Scientist: The target is a Replication factor-A protein 1 N-terminal domain-containing protein from Asparagus officinalis: MSFDVVGIVITVKSIFSNPTSKRRKVIIVNKEFDQLLVTLRGDLAEIEGASLKILKDTKPVVALLSVIGRNYLGEFQLSTKSSTLVLMNPEIP

The starting binder is this nanobody: QVQLQESGGGLVQAGGSLRLSCAVSGISVSELNSYWYRQAPGKQRELVAIIFIKGRPAYADSAKGRFTISRDNTKNTVYLQMDNLKPEDTAVYYCNAKKRVKYYWGQGTQVTVSS

Predicted complex (target, then binder):
């Protein structure tokens, strides 16, 4: 099931990278004040993830278009896919 | 076709300065977030600086206070001014740009800082 999410980034974790996988977890707070765990994957983990880590202390607004949602261990989590578009507040209209 | 080409690398003594250029063709730099990355031998590629579409810069901790990213929309070029260079700044520097879901990479330019 695909979702669009907008919120403020409050946490950017370190990148996990091995030869076959790159991932980076971030926590965003939406307008309803829910904290959402999002796993950035692939190039998004390395490029957009590094950008968000540099910007973290400014509490950047982010829009994630077309992410996948799932329940894992009683917690709703989001994950990016190759088609996911990540917009940061300098890019949001 | 979008192309990015870096220039301005070279050999410089510690404490010196270099200005890197990234000439962009096929798209306006005003439509892109633009980035400078670097990669030293045996190390992971790391982000150094960003300039966003609206012109706001951001820097990694290793670059703050020494490096300045800028953009000239008339020349369609992104710059990285690097001052007070240190041997640990030795790396291949890559410009990178993104529009929507698509990434564009340059070929890289070597910067070597001798002690």
């Amino acid at each position: 099931m695909s979702f669009d999410v907008v919120g403020i980034v409050i946490t950017v974790k370190s990148i996990f990278s091995n030869p076959t996988s790159k991932r980076r977890k971030v926590i965003i707070v939406n307008k309803e004040f829910d904290q959402l765990l999002v796993t950035l994957r692939g190039d998004l983990a390395e490029i957009e993830g590094a950008s968000l880590k540099i910007l973290k202390d400014t509490k950047p607004v982010v829009a994630l278009l077309s992410v996948i949602g799932r329940n894992y261990l009683g917690e709703f989590q989001l994950s990016t896919k190759s088609s996911t578009l990540v917009l940061m507040n300098p890019e949001i209209p | 076709q979008v192309q990015l080409q870096e220039s301005g690398g070279g050999l410089v003594q510690a404490g010196g300065s270099l200005r890197l250029s990234c000439a962009v063709s096929g798209i306006s730099v005003s439509e892109l977030n633009s980035y400078w990355y670097r990669q030293a031998p045996g190390k992971q590629r790391e982000l150094v600086a960003i300039i966003f579409i609206k012109g706001r810069p951001a820097y990694a901790d290793s670059a703050k206070g020494r490096f300045t990213i800028s953009r000239d929309n008339t020349k369609n070029t992104v710059y990285l001014q690097m001052d007070n260079l240190k041997p640990e700044d030795t790396a291949v520097y890559y410009c990178n740009a993104k529009k929507r879901v698509k990434y564009y990479w340059g070929q890289g330019t070597q910067v070597t800082v001798s002690s």

Numbering runs sequentially along each chain, with no antibody scheme. What does the site look like?

Colleague: The target offers a helical stretch, where acidic D43, E46 and E48 surround hydrophobic I47, and a strand from L85 to M88 leading toward E91. Binder Y35, Y37, Y103 and W105 gather around I47. Every structure and binding effect here comes from computational prediction rather than measurement.

Scientist: In the binder's CDR1, N33 hydrogen-bonds to target E91, while S34 has no consistent contact. Does N33Q with S34V reduce binding?

Colleague: No, it is predicted to increase it, so this variant becomes the reference, the design we build on and compare against. The longer Q33 only grazes target E48 and E91, but binder K98 gains a hydrogen bond to the target's V86 backbone, and Y103 meets target L44. The benefit may be indirect, and could come from either substitution.

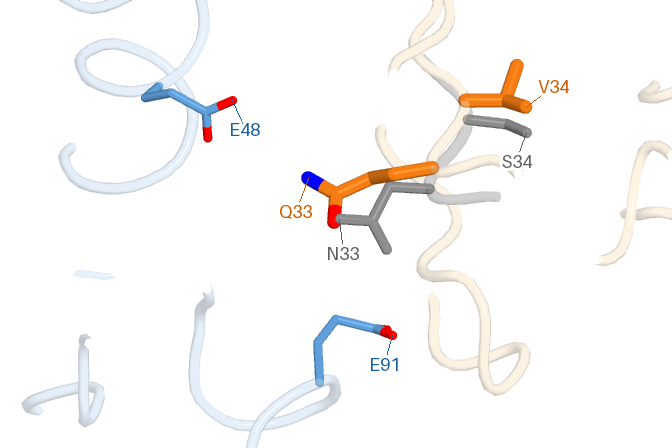
N33Q and S34V near target E48 and E91, with old side chains gray, new ones orange and target residues blue. The close-ups each come from a single predicted structure, whose polar contacts are dashed; the discussion ignores those that don't recur across predictions.

Scientist: Binder F52, in CDR2, rests against target P90 and E91. Y103, in CDR3, touches target D43, L44 and I47 and hydrogen-bonds to E48. What would you expect F52Y with Y103R to do to binding?

Colleague: Probably weaken it greatly. No reliable bound arrangement is predicted, so I cannot separate the added hydroxyl at 52 from the exchange of a ring for a charge at 103.

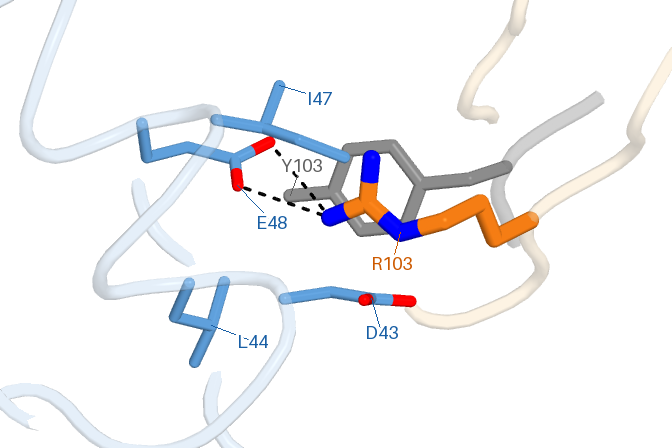
Y103R beside target D43, L44, I47 and E48.

Scientist: Binder V29, in CDR1, makes no lasting target contact. Would V29I with Y103R be preferred over the reference?

Colleague: No, the reference is predicted to bind better. R103 forms salt bridges with target D43 and E48, and binder Y37 gains contact with I47. However, binder K98 loses its bond to target V86, and V101 leaves target L85. Those losses may outweigh the charge pairing.

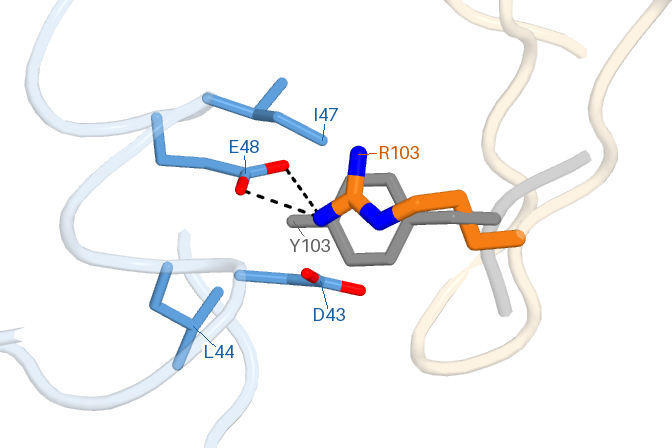
Y103R with target D43, L44, I47 and E48.

Scientist: Binder A58, in CDR2, just brushes target I54 and L55. Does A58S with Y103R weaken binding?

Colleague: Yes, sharply, in the prediction. Serine adds a polar group near hydrophobic residues, but without a dependable pose the cause stays open.

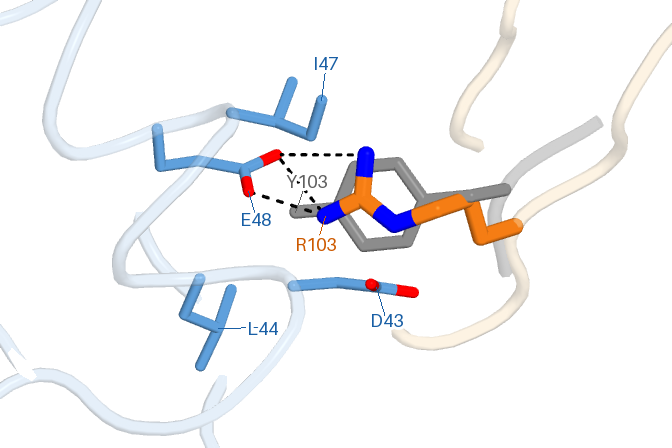
Y103R among target D43, L44, I47 and E48.

Scientist: In CDR3, K98 forms a salt bridge with target E48 as well as its bond to the V86 backbone. Would K98D with Y103L hurt how this binder sticks?

Colleague: Yes, it's predicted to hurt badly, leaving no convincing placement. Aspartate would bring negative charge toward E48, and leucine cannot supply tyrosine's hydrogen bond. Either could contribute.

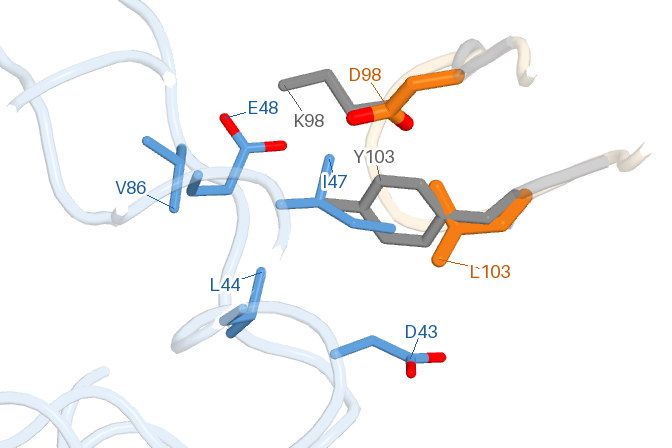
K98D and Y103L laid onto the reference pose, with target D43, L44, I47, E48 and V86.

Scientist: The neighbouring CDR3 residue, K99, has no stable target contact. Does K99T with Y103R reduce binding?

Colleague: No, predicted binding increases greatly, and this becomes the reference. R103 lies against target D43 and I47 and bridges to both D43 and E48, while T99 skims L85. Binder Q33 now touches target L87 and hydrogen-bonds to the backbone of V86 and M88. Binder K98 gives up E48 and V86, sitting instead by target L44, S82 and T84.

The same arginine bridges appear in the V29I variant, so they alone cannot explain the gain. Threonine may let the loops settle in a way that accommodates arginine, but neither substitution is isolated.

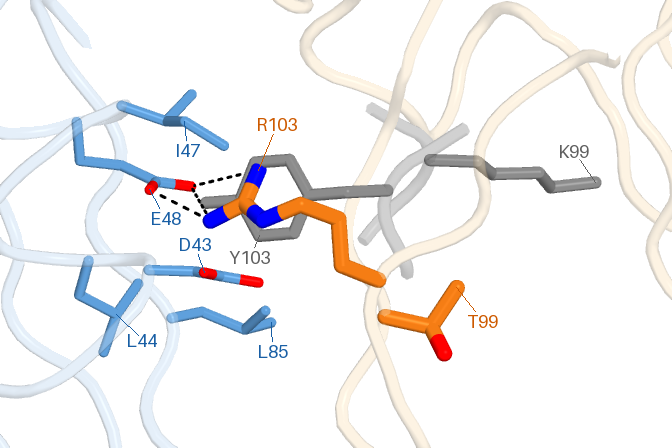
K99T and Y103R with target D43, L44, I47, E48 and L85.

Scientist: Binder K54, in CDR2, has a salt bridge to target E91, and R103 has its acidic partners. What should K54R with R103Y do to binding?

Colleague: Probably weaken it a great deal, going by the prediction. The binder's position becomes uncertain. Restoring tyrosine removes the charge that pairs with D43 and E48, a plausible cost, though K54R may also matter.

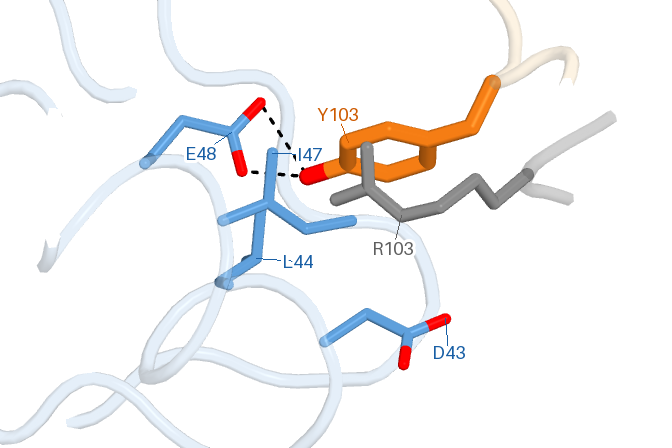
R103Y beside target D43, L44, I47 and E48.

Scientist: At those same salt-bridging positions, would K54R with R103G be preferred over the reference?

Colleague: No, the reference is expected to bind far better. This variant has no trustworthy pose either. Glycine removes the side chain and adds flexibility, which could unsettle CDR3, but its effect is again entangled with K54R.

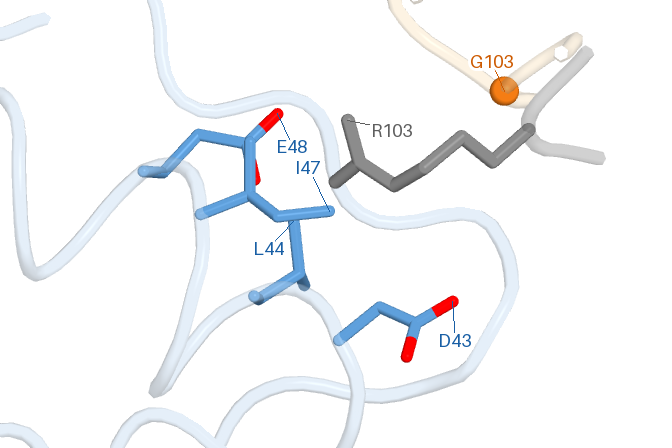
R103G laid onto the reference pose, with target D43, L44, I47 and E48.

Scientist: Binder K98 touches target L44 and hydrogen-bonds to the backbone of S82 and T84, while K54 pairs with target E91. Does K54P with K98H weaken binding?

Colleague: Yes, the computed loss is large, with no clear binding mode. Proline removes a charge and constrains CDR2, while histidine may be too short to reach lysine's backbone partners.

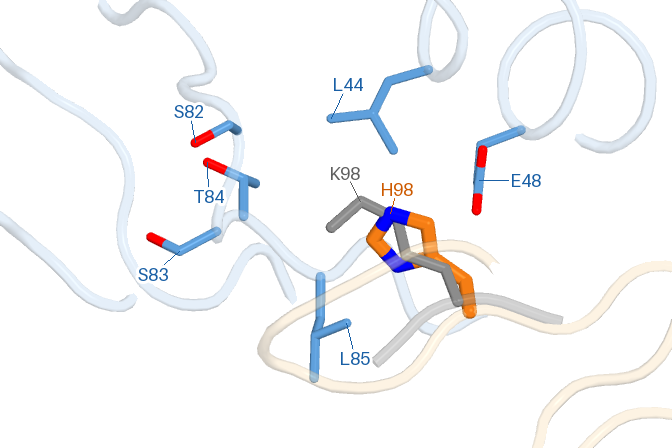
K98H laid onto the reference pose, with target L44, E48 and S82 through L85.

Scientist: Binder F52 now lies against target L55 and M88. Would F52W, with R103Y at the acidic patch, hurt binding?

Colleague: Yes, it's expected to hurt severely, and the complex cannot be placed reliably. Tryptophan might crowd its neighbours, and tyrosine cannot form salt bridges. Losing R103 is a recurring suspect, though never the only change.

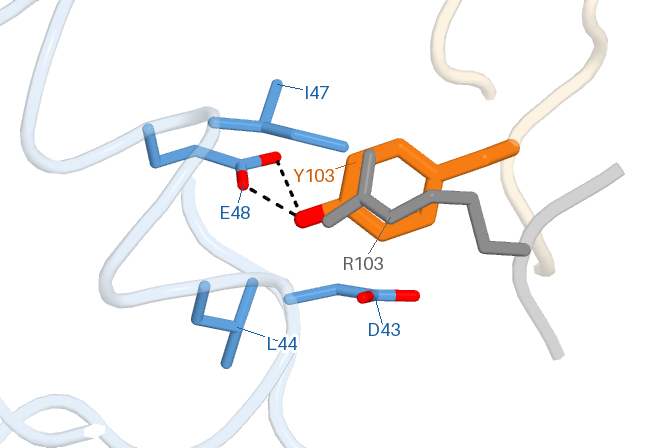
R103Y with target D43, L44, I47 and E48.

Scientist: In CDR1, Q33 bonds to the target backbone at V86 and M88, and Y35 contacts target I47 and E48. Does Q33F with Y35V reduce binding?

Colleague: Yes, modelled binding falls steeply, and the binder shifts. F33 touches target M88 and E91, but its ring cannot replace the amide's hydrogen bonds. The smaller V35 keeps only I47. Binder I53 loses target L87, and K98 moves back to target E48 and V86. The new contacts apparently do not make up for the lost hold on the strand.

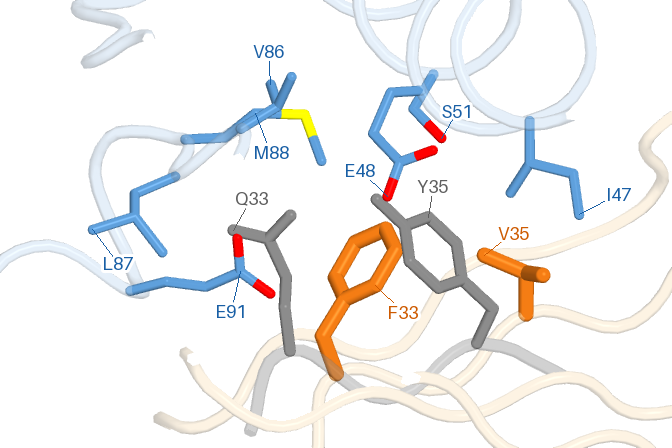
Q33F and Y35V with target I47, E48, S51, V86 through M88, and E91.

Scientist: R100, in CDR3, hydrogen-bonds to target S66 and leans on L85, while F52 covers target L55 and M88. What would you expect from F52G with R100P?

Colleague: I'd expect weaker binding. G52 has no persistent contact, and P100 touches target S83 and L85 without bonding to S66. Binder Q33 and K98 add packing on target M88 and L85 respectively, seemingly too little to replace the ring and hydrogen bond.

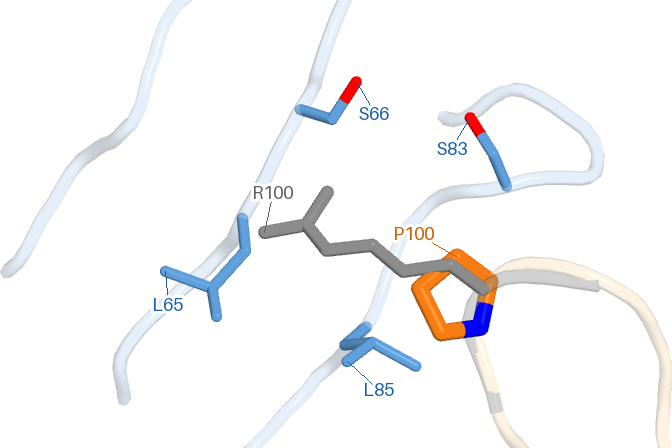
R100P beside target L65, S66, S83 and L85.

Scientist: Binder T99 only skims target L85, and K54 pairs with target E91. Would K54R with T99L be preferred over the reference?

Colleague: No, the reference is predicted to bind much better. R54 touches E91 but loses the salt bridge despite keeping its charge. L99 makes no regular contact, and binder R100 loses target S66 and L85. Binder Y35 gains a bond to target E48, and V101 reaches target S83. Position 99 may act by positioning its neighbours, though the lost bridge could also count.

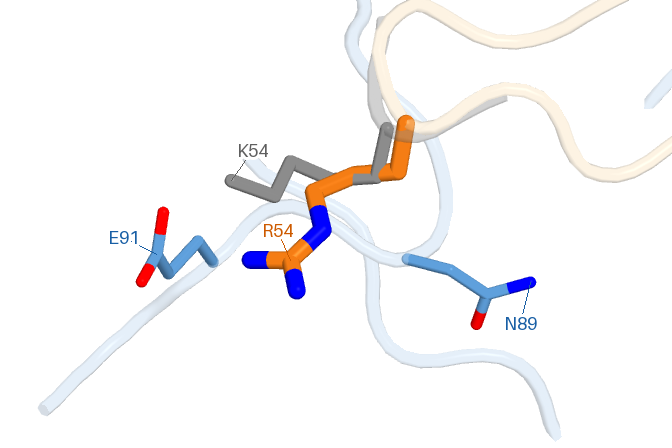
K54R near target N89 and E91.

Scientist: In CDR3, K98 holds the target backbone at S82 and T84, and R100 contacts target S66 and L85. Does K98P with R100Y weaken binding?

Colleague: Yes, the predicted drop is large, and no credible complex forms. Proline lacks lysine's hydrogen-bonding tip and may bend the loop, while tyrosine may not reach S66 as arginine does.

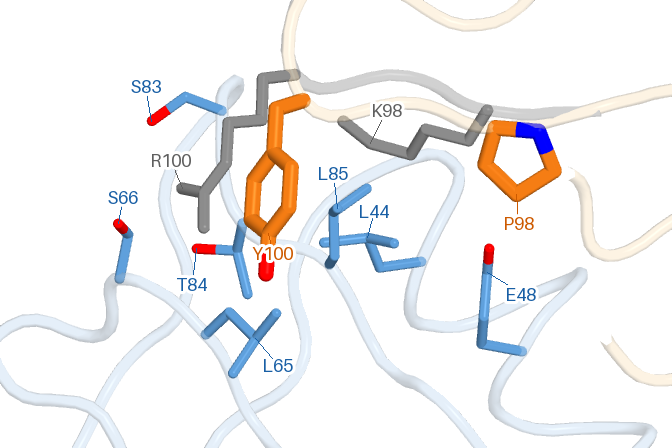
K98P and R100Y laid onto the reference pose, with target L44, E48, L65, S66 and S83 through L85.

Scientist: Would K54R with R100L, replacing the partners of target E91 and S66, hurt how the binder sticks?

Colleague: Yes, it's predicted to hurt. R54 still touches E91, L100 keeps target L85, and binder K98 also reaches L85. The E91 salt bridge and S66 hydrogen bond both disappear, suggesting that packing alone does not replace these polar links.

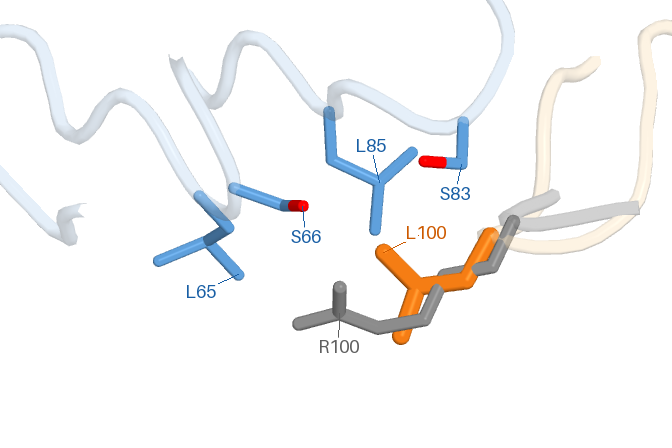
R100L beside target L65, S66, S83 and L85.

Scientist: Returning to binder K98, bonded to target S82 and T84, and R100, bonded to target S66, does K98Q with R100K reduce binding?

Colleague: Yes, computed binding is far weaker. Q98 touches target L44 and L85 and keeps the S82 bond, but loses T84. K100 keeps L85 and loses S66. Binder Y35 and Y37 gain hydrogen bonds to the target helix, while binder L47 leaves target S51. The shorter side chains may lack the reach to anchor CDR3.

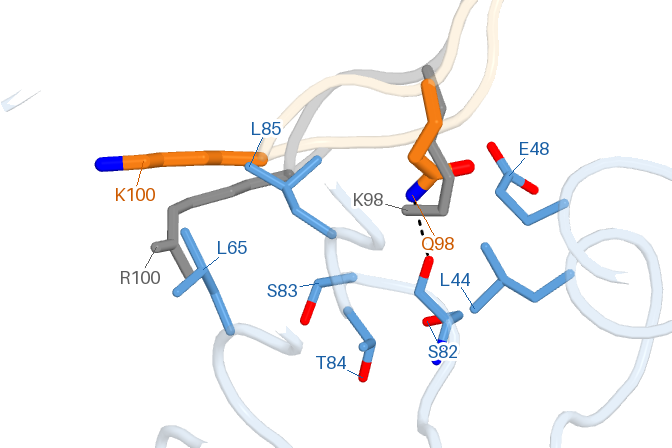
K98Q and R100K with target L44, E48, L65 and S82 through L85.

Scientist: Binder Y35 rests on target I47 and E48, and Y59, in CDR2, lightly touches target I54. What would you expect Y35F with Y59I to do?

Colleague: Probably weaken binding a lot, according to the prediction. I59 still only grazes I54, while F35 contacts target M88 instead of I47 and E48. The hydroxyl may help orient the ring toward the helix, but these contacts do not fully explain so large a loss.

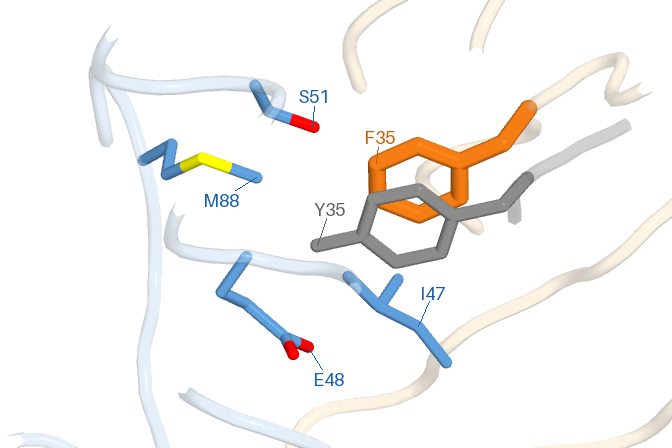
Y35F near target I47, E48, S51 and M88.

Scientist: Which design comes out best overall?

Colleague: The one carrying N33Q, S34V, K99T and Y103R. It has a confidently modelled interface and is predicted to bind far better than the start: QVQLQESGGGLVQAGGSLRLSCAVSGISVSELQVYWYRQAPGKQRELVAIIFIKGRPAYADSAKGRFTISRDNTKNTVYLQMDNLKPEDTAVYYCNAKTRVKRYWGQGTQVTVSS

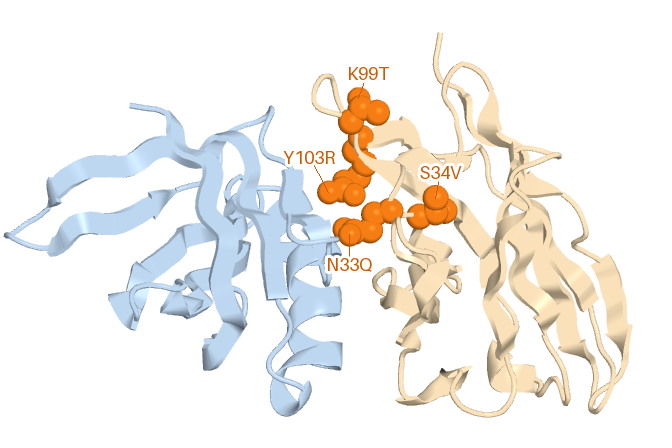
The final complex, with the target pale blue, the binder pale orange and the side chains that differ from the start as orange spheres.

Scientist: So what does this target want from a binder?

Colleague: The predictions favor long polar side chains around a hydrophobic centre. On the binder, that means glutamine at 33 for the target's V86 and M88 backbone, lysine at 54 for target E91, lysine at 98 for the target's S82 and T84 backbone, and arginine at 100 for target S66. Arginine at 103 suits target D43 and E48, but comes out ahead only alongside threonine at 99. Binder Y35, Y37 and W105 cover target I47, and binder F52 covers target L55 and M88.

The predictions disfavor removing those charges, shortening the hydrogen-bonding side chains, or putting proline or glycine at the contacting loop positions. Even variants with conservative changes such as K54R, R100K or Y35F fare worse. Because the substitutions come in pairs, each preference is an inference, but together they suggest that reach and shape matter as well as charge.